Biochemist: A tyrosine, with its aromatic ring and polar tip, stands out on a target helix that runs beside a beta strand. The target is a bacterial protein of the peptidoglycan recognition protein family.

Its sequence: MSKVNYTYRKDHIPRTTANNRRPGLPLAATTITIHNTANPSSTAANERAWLTNPTNSRQASYHIVVGSKEAVEVLPLNEVAWHAGDGSGPTSGNRTSIGIEICDRDKTLGEYAQTLSNAVDLVARLLHEGGGGVGRRRRHDDWSGKKCA

The starting binder: ELRIVLHDREPDKAYEGPLTAEEQRARRELEAALERARRYTDNPEIFDFVRQLYDIAKRRIRLLAR

Predicted complex (target, then binder):
């Protein structure tokens, strides 16, 4: 597998985050749902910061946001996120899937192309790792070309 | 299973005018990135995802460059 040009980092929001954005409910995902942010200028870091910004009154969250330089895991992949807009029923997308947000436009057309390439690589890795176990790392030369455990 | 829910903010007719040099470069970079991702084609969901992203990105590149 060729090296990729982005980093994957975990920066989980606190359980105390307002508006129940991290409910702490267990998730055994069988599906990955891909969204875009619909925000024309935000980076992945901007999106992560917004989740804990005290002026944010929205009850929406997700698991991973992907931009041109990095993918940020903002919730554990075994916890529910409110990304599908379909409530909390046991068959809802919120209760059955990992939500990934793709930044719509970082800053330039070149950055947007890089963001899309990163998203394809991330999704391919998650699907290859078996859907429901997507948070595990099984290869030592995966993300960003670094060896890891 | 992969579920794709991408919001296309501008579903209008595609702009058909000539591409600027920056638009051409961005398109080439996107195409190269998607070609690299094709090595995951053993998973048909990835191939379908790549195709859908490419269709949306072509329209967005033209809209964003204008």
């Amino acid at each position: 597998m060729s090296k990729v040009n982005y980093t994957y980092r975990k920066d989980h929001i606190p359980r105390t985050t307002a508006n129940n954005r991290r409910p702490g409910l267990p998730l055994a995902a069988t599906t990955i749902t891909i969204h875009n942010t619909a925000n024309p200028s935000s980076t992945a870091a901007n999106e992560r910061a917004w989740l804990t910004n005290p002026t944010n009154s929205r009850q929406a969250s997700y698991h991973i946001v992907v931009g041109s330089k990095e993918a940020v895991e903002v919730l554990p992949l075994n916890e529910v996120a409110w990304h599908a807009g379909d409530g909390s029923g046991p068959t809802s997308g919120n209760r059955t899937s990992i939500g990934i947000e793709i930044c719509d436009r970082d800053k330039t057309l070149g950055e947007y192309a890089q963001t899309l390439s990163n998203a394809v690589d991330l999704v391919a890795r998650l699907l290859h790792e078996g859907g429901g176990g997507v948070g595990r790392r099984r290869r030592h030369d995966d993300w960003s070309g670094k060896k890891c455990a | 299973e992969l579920r794709i829910v991408l919001h296309d903010r501008e579903p209008d007719k595609a702009y058909e005018g000539p591409l600027t040099a920056e638009e051409q470069r961005a398109r080439r970079e996107l195409e190269a990135a998607l070609e690299r991702a094709r090595r995951y084609t053993d998973n048909p969901e990835i191939f379908d995802f790549v195709r859908q992203l490419y269709d949306i990105a072509k329209r967005r590149i033209r809209l964003l460059a204008r």

How do they fit together?

Structural biologist: Every structure and binding outcome here is calculated, with nothing measured. The binder's strand pairs with the target's at Ile32 and Ile34, while its two helices cover the target helix from Leu109 to Leu127, including that tyrosine, Tyr112. Each trial alters the baseline, the best design so far.

Biochemist: What happens with binder Arg60 to Leu and Ile61 to Val?

Structural biologist: The predicted effect is negative. Arg60 forms a salt bridge with target Asp104 and lies against Tyr112, while Ile61 meets Leu109. The variant has no reliable placement, and this trial cannot separate the swaps.

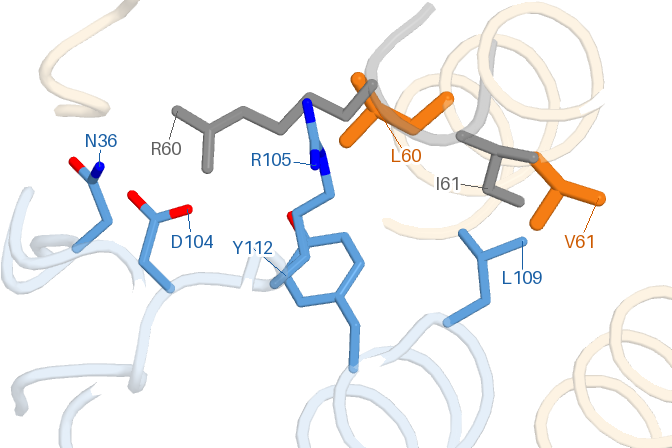
Arg60 to Leu and Ile61 to Val near target Asp104, Leu109 and Tyr112, with old side chains gray, new ones orange and target residues blue. Dashes in these pictures mark polar contacts in a single prediction; only those that persist from model to model count as bonds in the text.

Biochemist: And Arg39 to Gln with Ile46 to Tyr?

Structural biologist: That scores about level with the baseline, which stays. Neither residue at 39 holds a steady contact. Tyr46 keeps isoleucine's contacts with target Val123, Ala124 and Leu127 and adds a hydrogen bond to the Val120 backbone, for no net gain.

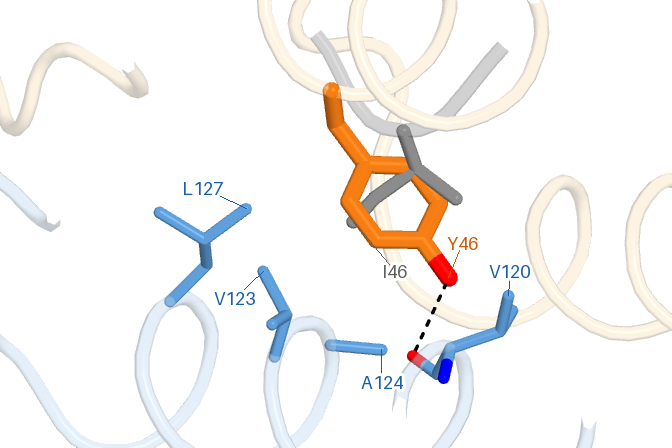
Ile46 to Tyr beside target Val120, Val123, Ala124 and Leu127.

Biochemist: What about Ala65 to Met, on the binder's second helix?

Structural biologist: The predicted effect is neutral, so alanine stays. Methionine rests against target Leu109, which alanine only grazes, but extra contact at this edge seems to count for little.

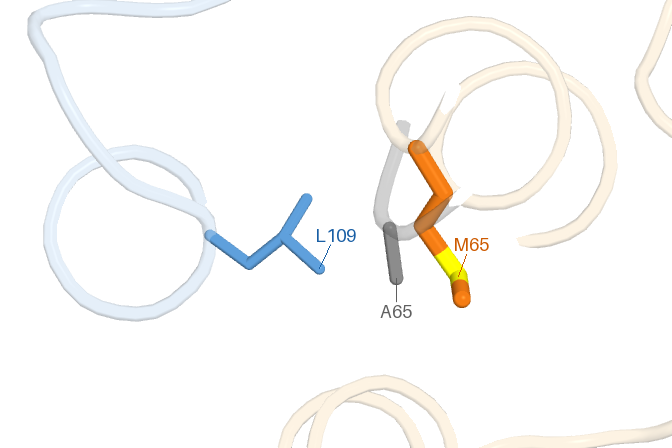
Ala65 to Met next to target Leu109.

Biochemist: How does Arg60 to Leu do alone?

Structural biologist: It scores below the baseline. The model cannot settle on a bound position, and this swap suffices for that. Leucine probably makes a poor neighbour for target Asp104, offering neither charge nor hydrogen bonds.

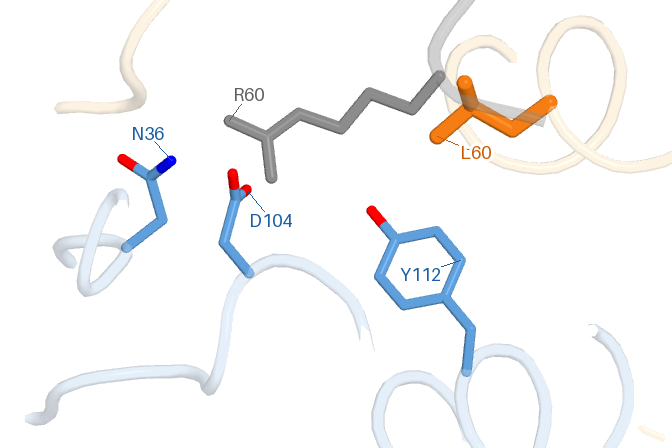
Arg60 to Leu near target Asn36, Asp104 and Tyr112.

Biochemist: And Leu6 to Gln, in the binder's strand?

Structural biologist: Its predicted effect is negative. Leu6 lies against target Ile34, and with glutamine the docking becomes uncertain. A polar amide presumably covers that hydrophobic side chain less well.

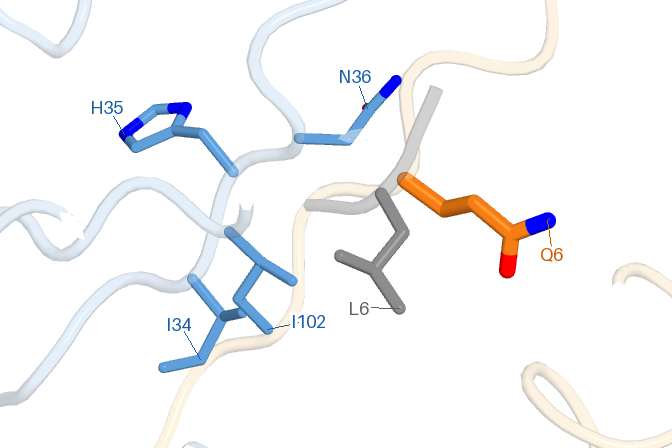
Leu6 to Gln near target Ile34, His35 and Asn36.

Biochemist: Suppose Arg3 to Tyr, Arg39 to Met and Arg60 to Ile come together?

Structural biologist: The trio scores below the baseline, with no dependable complex. Arg3 normally touches target Thr31 and pairs with the Ile32 backbone, while Arg39 has no regular partner. Another hydrophobic residue at 60 is a plausible culprit, though it isn't isolated.

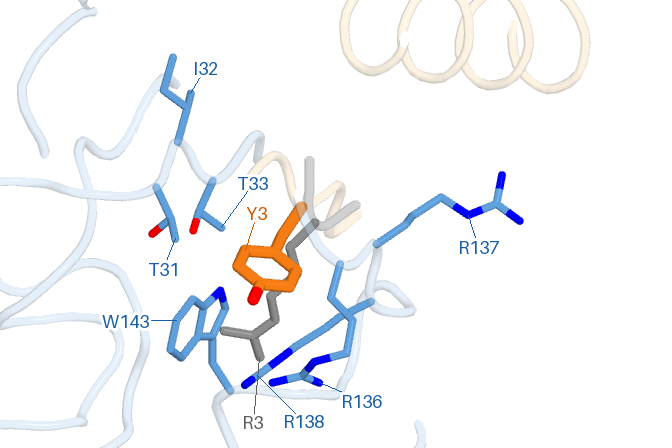
Arg3 to Tyr near target Thr31, Ile32 and Arg138.

Biochemist: What does Glu29 to Ile do, on the first helix?

Structural biologist: The predicted effect is positive, and this becomes the baseline. Glutamate only brushes target Gly110 and Ala113, whereas isoleucine settles onto Ala113, whose methyl group likely prefers a nonpolar partner. Elsewhere, binder His7 gains contact with target His35, and binder Tyr40 with Arg125 and His128.

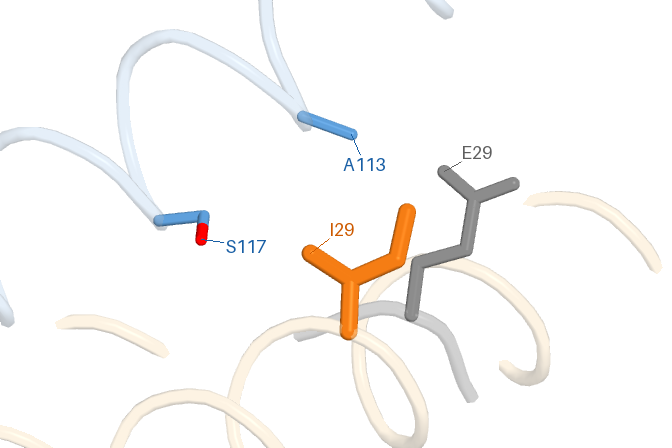
Glu29 to Ile by target Ala113 and Ser117, with the old binder laid onto the new pose.

Biochemist: How about Leu6 to Tyr, Ala37 to Leu and Leu53 to Val?

Structural biologist: Together they score below the baseline. The original residues meet target Ile34, skim Val120 and Ala124, and touch Leu116, respectively. The variant's position is unresolved. Crowding at 6 or 37, or a gap at 53, could each be responsible.

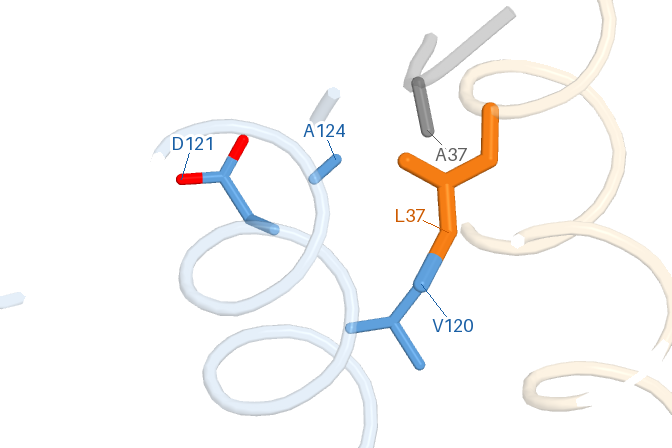
Ala37 to Leu facing target Val120, Asp121 and Ala124.

Biochemist: And Arg9 to Gln, Ile46 to Met and Leu53 to Tyr?

Structural biologist: Again the predicted effect is negative, without a trustworthy pose. In this baseline, loop residue Arg9 contacts target His35 and Asn36 and forms a salt bridge with Glu101, while Ile46 and Leu53 cover the hydrophobic helix face. The lost charge or the bulky tyrosine might be to blame.

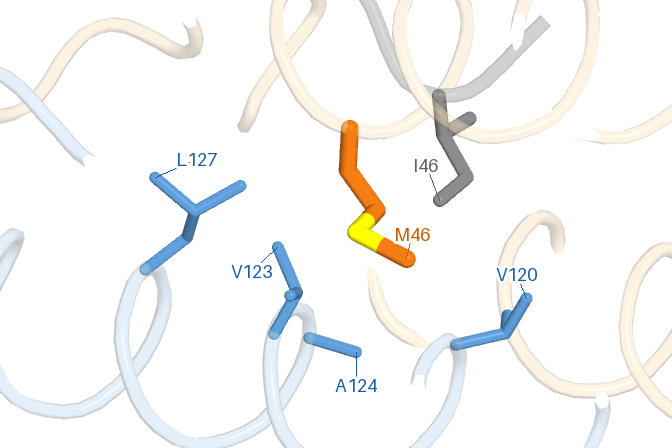
Ile46 to Met near target Val123, Ala124 and Leu127.

Biochemist: What of Leu6 to Ile, Thr41 to Ile and Ile61 to Val?

Structural biologist: This scores above the baseline, and all three carry forward. Ile41, in the loop between helices, keeps threonine's contact with target Ala124 and adds His128. Val61 still meets Leu109, while Ile6 only skims Ile34 and Asn36. The binder shifts, and its His7 loses backbone pairing with Ile34. More nonpolar surface at 41 may help, but the credit is shared.

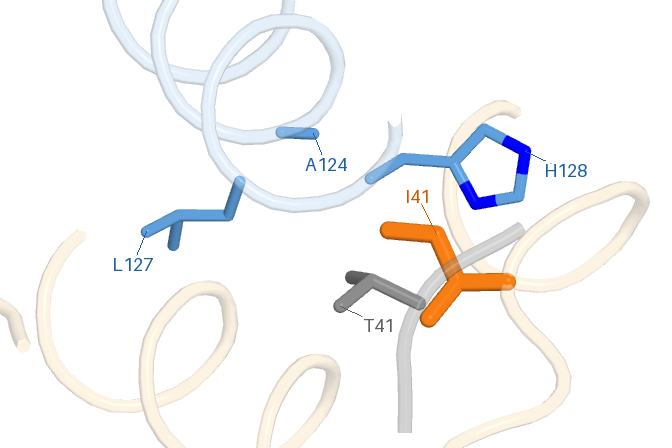
Thr41 to Ile beside target Ala124, Leu127 and His128.

Biochemist: Now take Arg3 to His, Leu30 to Glu and Phe49 to Leu.

Structural biologist: The design scores far below the baseline and has no convincing placement. Removing Arg3 should ease repulsion from target Arg138, and leucine keeps 49 hydrophobic near Leu127. My suspicion falls on Glu30, which puts a charge where leucine covers target Leu116 and Ser117.

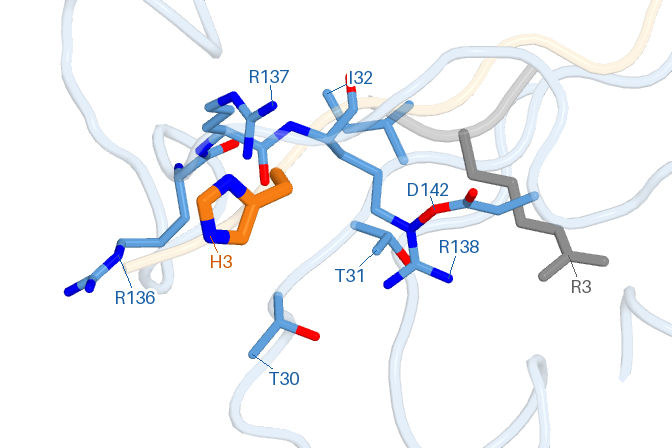
Arg3 to His near target Thr31, Ile32 and Arg138, with the variant laid onto the earlier pose.

Biochemist: What does Arg60 to Leu do on this baseline?

Structural biologist: The predicted effect is strongly negative, and the docking is again uncertain. Here arginine hydrogen-bonds to target Tyr112 as well as pairing with Asp104, and leucine can do neither.

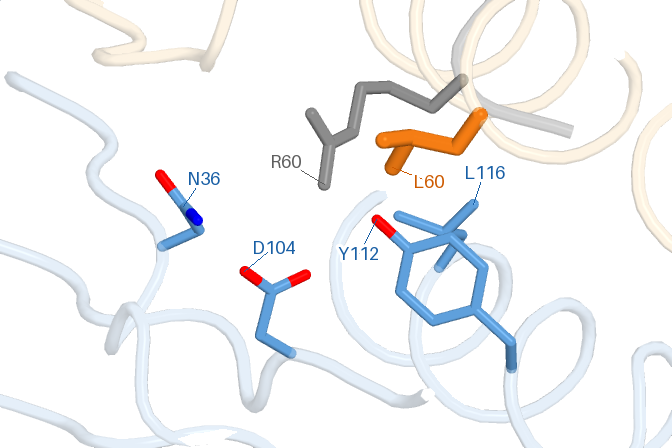
Arg60 to Leu near target Asp104 and Tyr112, with the variant laid onto the earlier pose.

Biochemist: And Val5 to Ile, Phe49 to Gln and Leu64 to Ala?

Structural biologist: That scores far above the baseline and replaces it. The binder shifts again. Val5 touches target Thr33 and pairs with the Ile34 backbone, whereas Ile5 touches Thr31 and pairs with both Ile32 and Ile34. Binder His7 regains its pairing too. Gln49 largely lets go of target Leu127, and Ala64 still meets Tyr112. Shedding bulk may let the strands align better, though no swap is isolated.

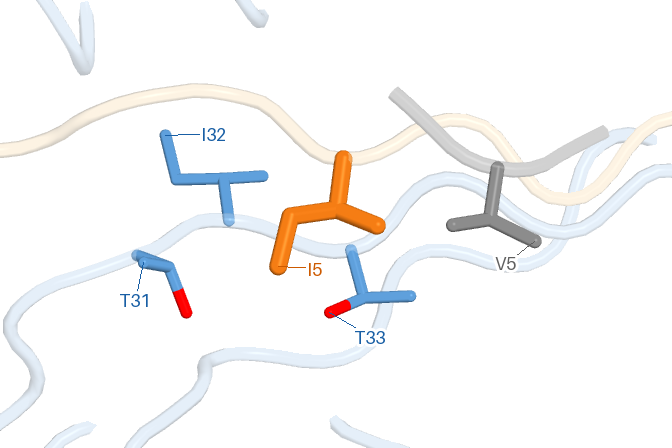
Val5 to Ile along target Thr31, Ile32 and Thr33, with the old binder laid onto the new pose.

Biochemist: What comes of Glu22 to Asp with Ile56 to Asn?

Structural biologist: The predicted effect is positive, so both join the baseline. The shorter Asp22 draws back from target Leu109, neither residue at 56 holds a steady contact, and binder Val61 loses touch with Ala113. The contacts don't explain this gain.

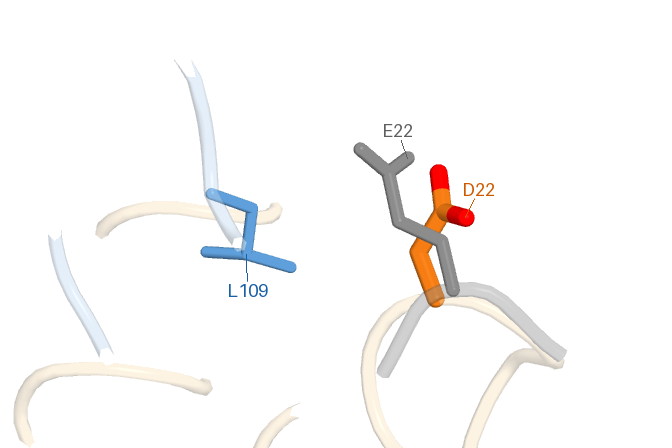
Glu22 to Asp next to target Leu109.

Biochemist: How do Ala33 to His and Ala64 to Met fare?

Structural biologist: They score far below the baseline. His33 hydrogen-bonds to target Ser117 but gives up Val120. Met64 reaches Asp104 and Asp106 and keeps Tyr112, but loses alanine's backbone hydrogen bond to Arg105. Binder Arg36 also loses its salt bridge with target Asp121. The larger side chains may be wedging the helices off the target.

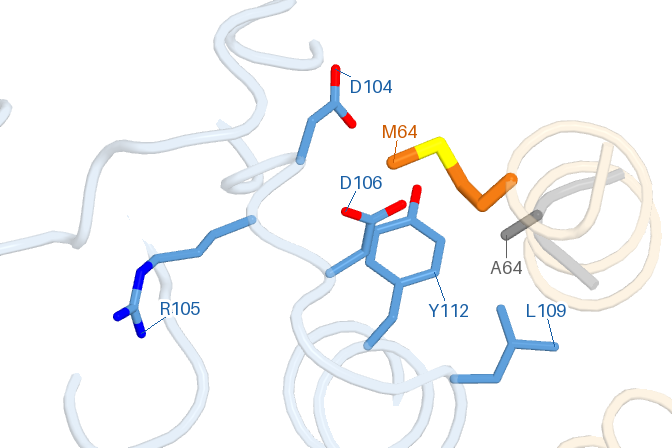
Ala64 to Met among target Asp104, Arg105, Asp106 and Tyr112.

Biochemist: And Arg3 to Trp, Ile46 to Met and Arg60 to Gln?

Structural biologist: The predicted effect is about neutral, leaving the baseline unchanged. Trp3 preserves backbone pairing with target Thr30 and Ile32, and Met46 adds His128 to its Leu127 contact. Arg60 already lacks its salt bridge in this baseline. Gln60 stays against Asn36 and Tyr112, though without the hydrogen bond, so polarity may matter more there than charge.

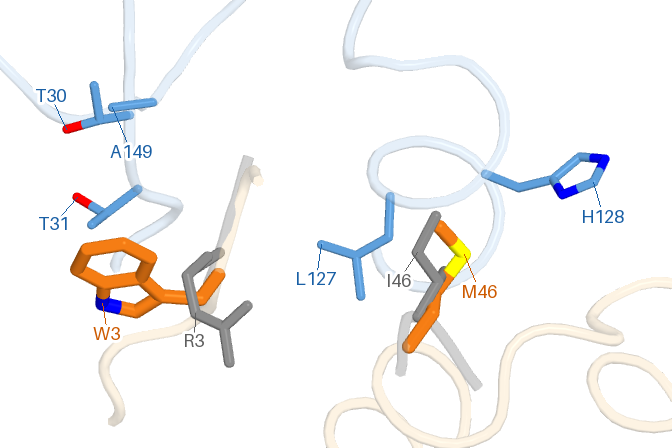
Arg3 to Trp and Ile46 to Met near target Thr30, Thr31, Leu127 and His128.

Biochemist: What about Leu30 to Ala and Tyr40 to Ile?

Structural biologist: Their predicted effect is strongly negative, with no secure placement. Alanine is probably too short to replace leucine over target Leu116 and Ser117. Isoleucine lacks both the ring that lies against Arg125 and His128 and the hydroxyl that can bond to the Arg125 backbone. Either loss could matter.

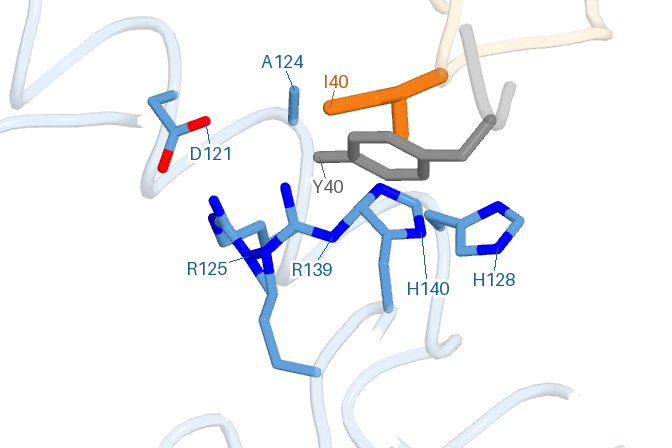
Tyr40 to Ile near target Arg125 and His128.

Biochemist: And Ile29 to His, Ala33 to Lys and Ala57 to Ile?

Structural biologist: This scores far below the baseline. His29 keeps target Ala113 but drops Gln114, Lys33 keeps Ser117 but drops Val120, and Ile57 meets Leu116 as alanine does. Binder Arg36 again loses Asp121, and binder Tyr40 loses His128 and its hydrogen bond to Arg125. The resemblance to the His33 trial suggests that 33 has little room.

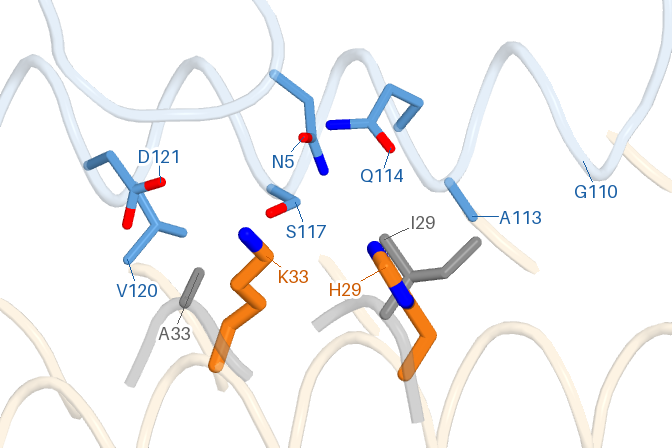
Ile29 to His and Ala33 to Lys facing target Ala113, Gln114, Ser117 and Val120.

Biochemist: Which design comes out best overall?

Structural biologist: The baseline formed by adding Asp22 and Asn56, which also carries Ile5, Ile6, Ile29, Ile41, Gln49, Val61 and Ala64. It scores far above the start, and its predicted interface is confident.

Its sequence: ELRIIIHDREPDKAYEGPLTADEQRARRILEAALERARRYIDNPEIFDQVRQLYDNAKRRVRLAAR

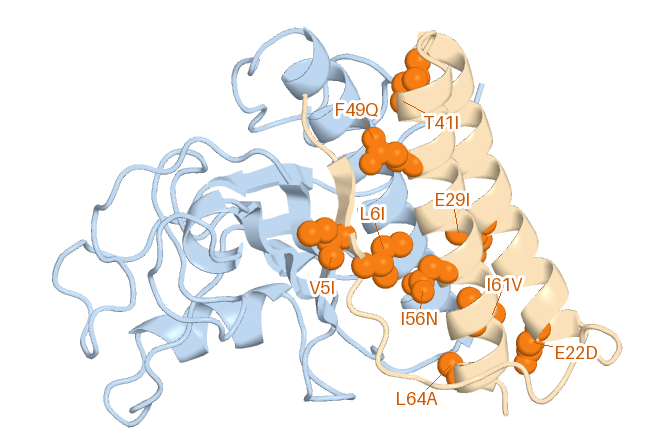
The whole final complex, with the target pale blue, the binder pale orange and side chains that differ from the start as orange spheres.

Biochemist: So what does this target want from a binder?

Structural biologist: The predictions favor backbone pairing from binder positions 3, 5 and 7 along target Thr30 to Ile34, with an aliphatic residue at 6. Along the target helix they favor nonpolar cover: Val61 on Leu109, Ile29 on Ala113, Leu30 on Leu116, Leu53 on Val120 and Val123, Ile41 on Ala124 and Ile46 on Leu127. Around that, binder Arg36 pairs with target Asp121, Tyr40 lies against Arg125 and His128, and position 60 suits a long polar side chain beside Tyr112.

The clearest things to avoid are leucine at 60 and glutamine at 6, each unfavorable alone. Less certainly, since these swaps come in groups, the predictions disfavor bulk at 33 and 64, a charged or small residue at 30, and losing the tyrosine at 40.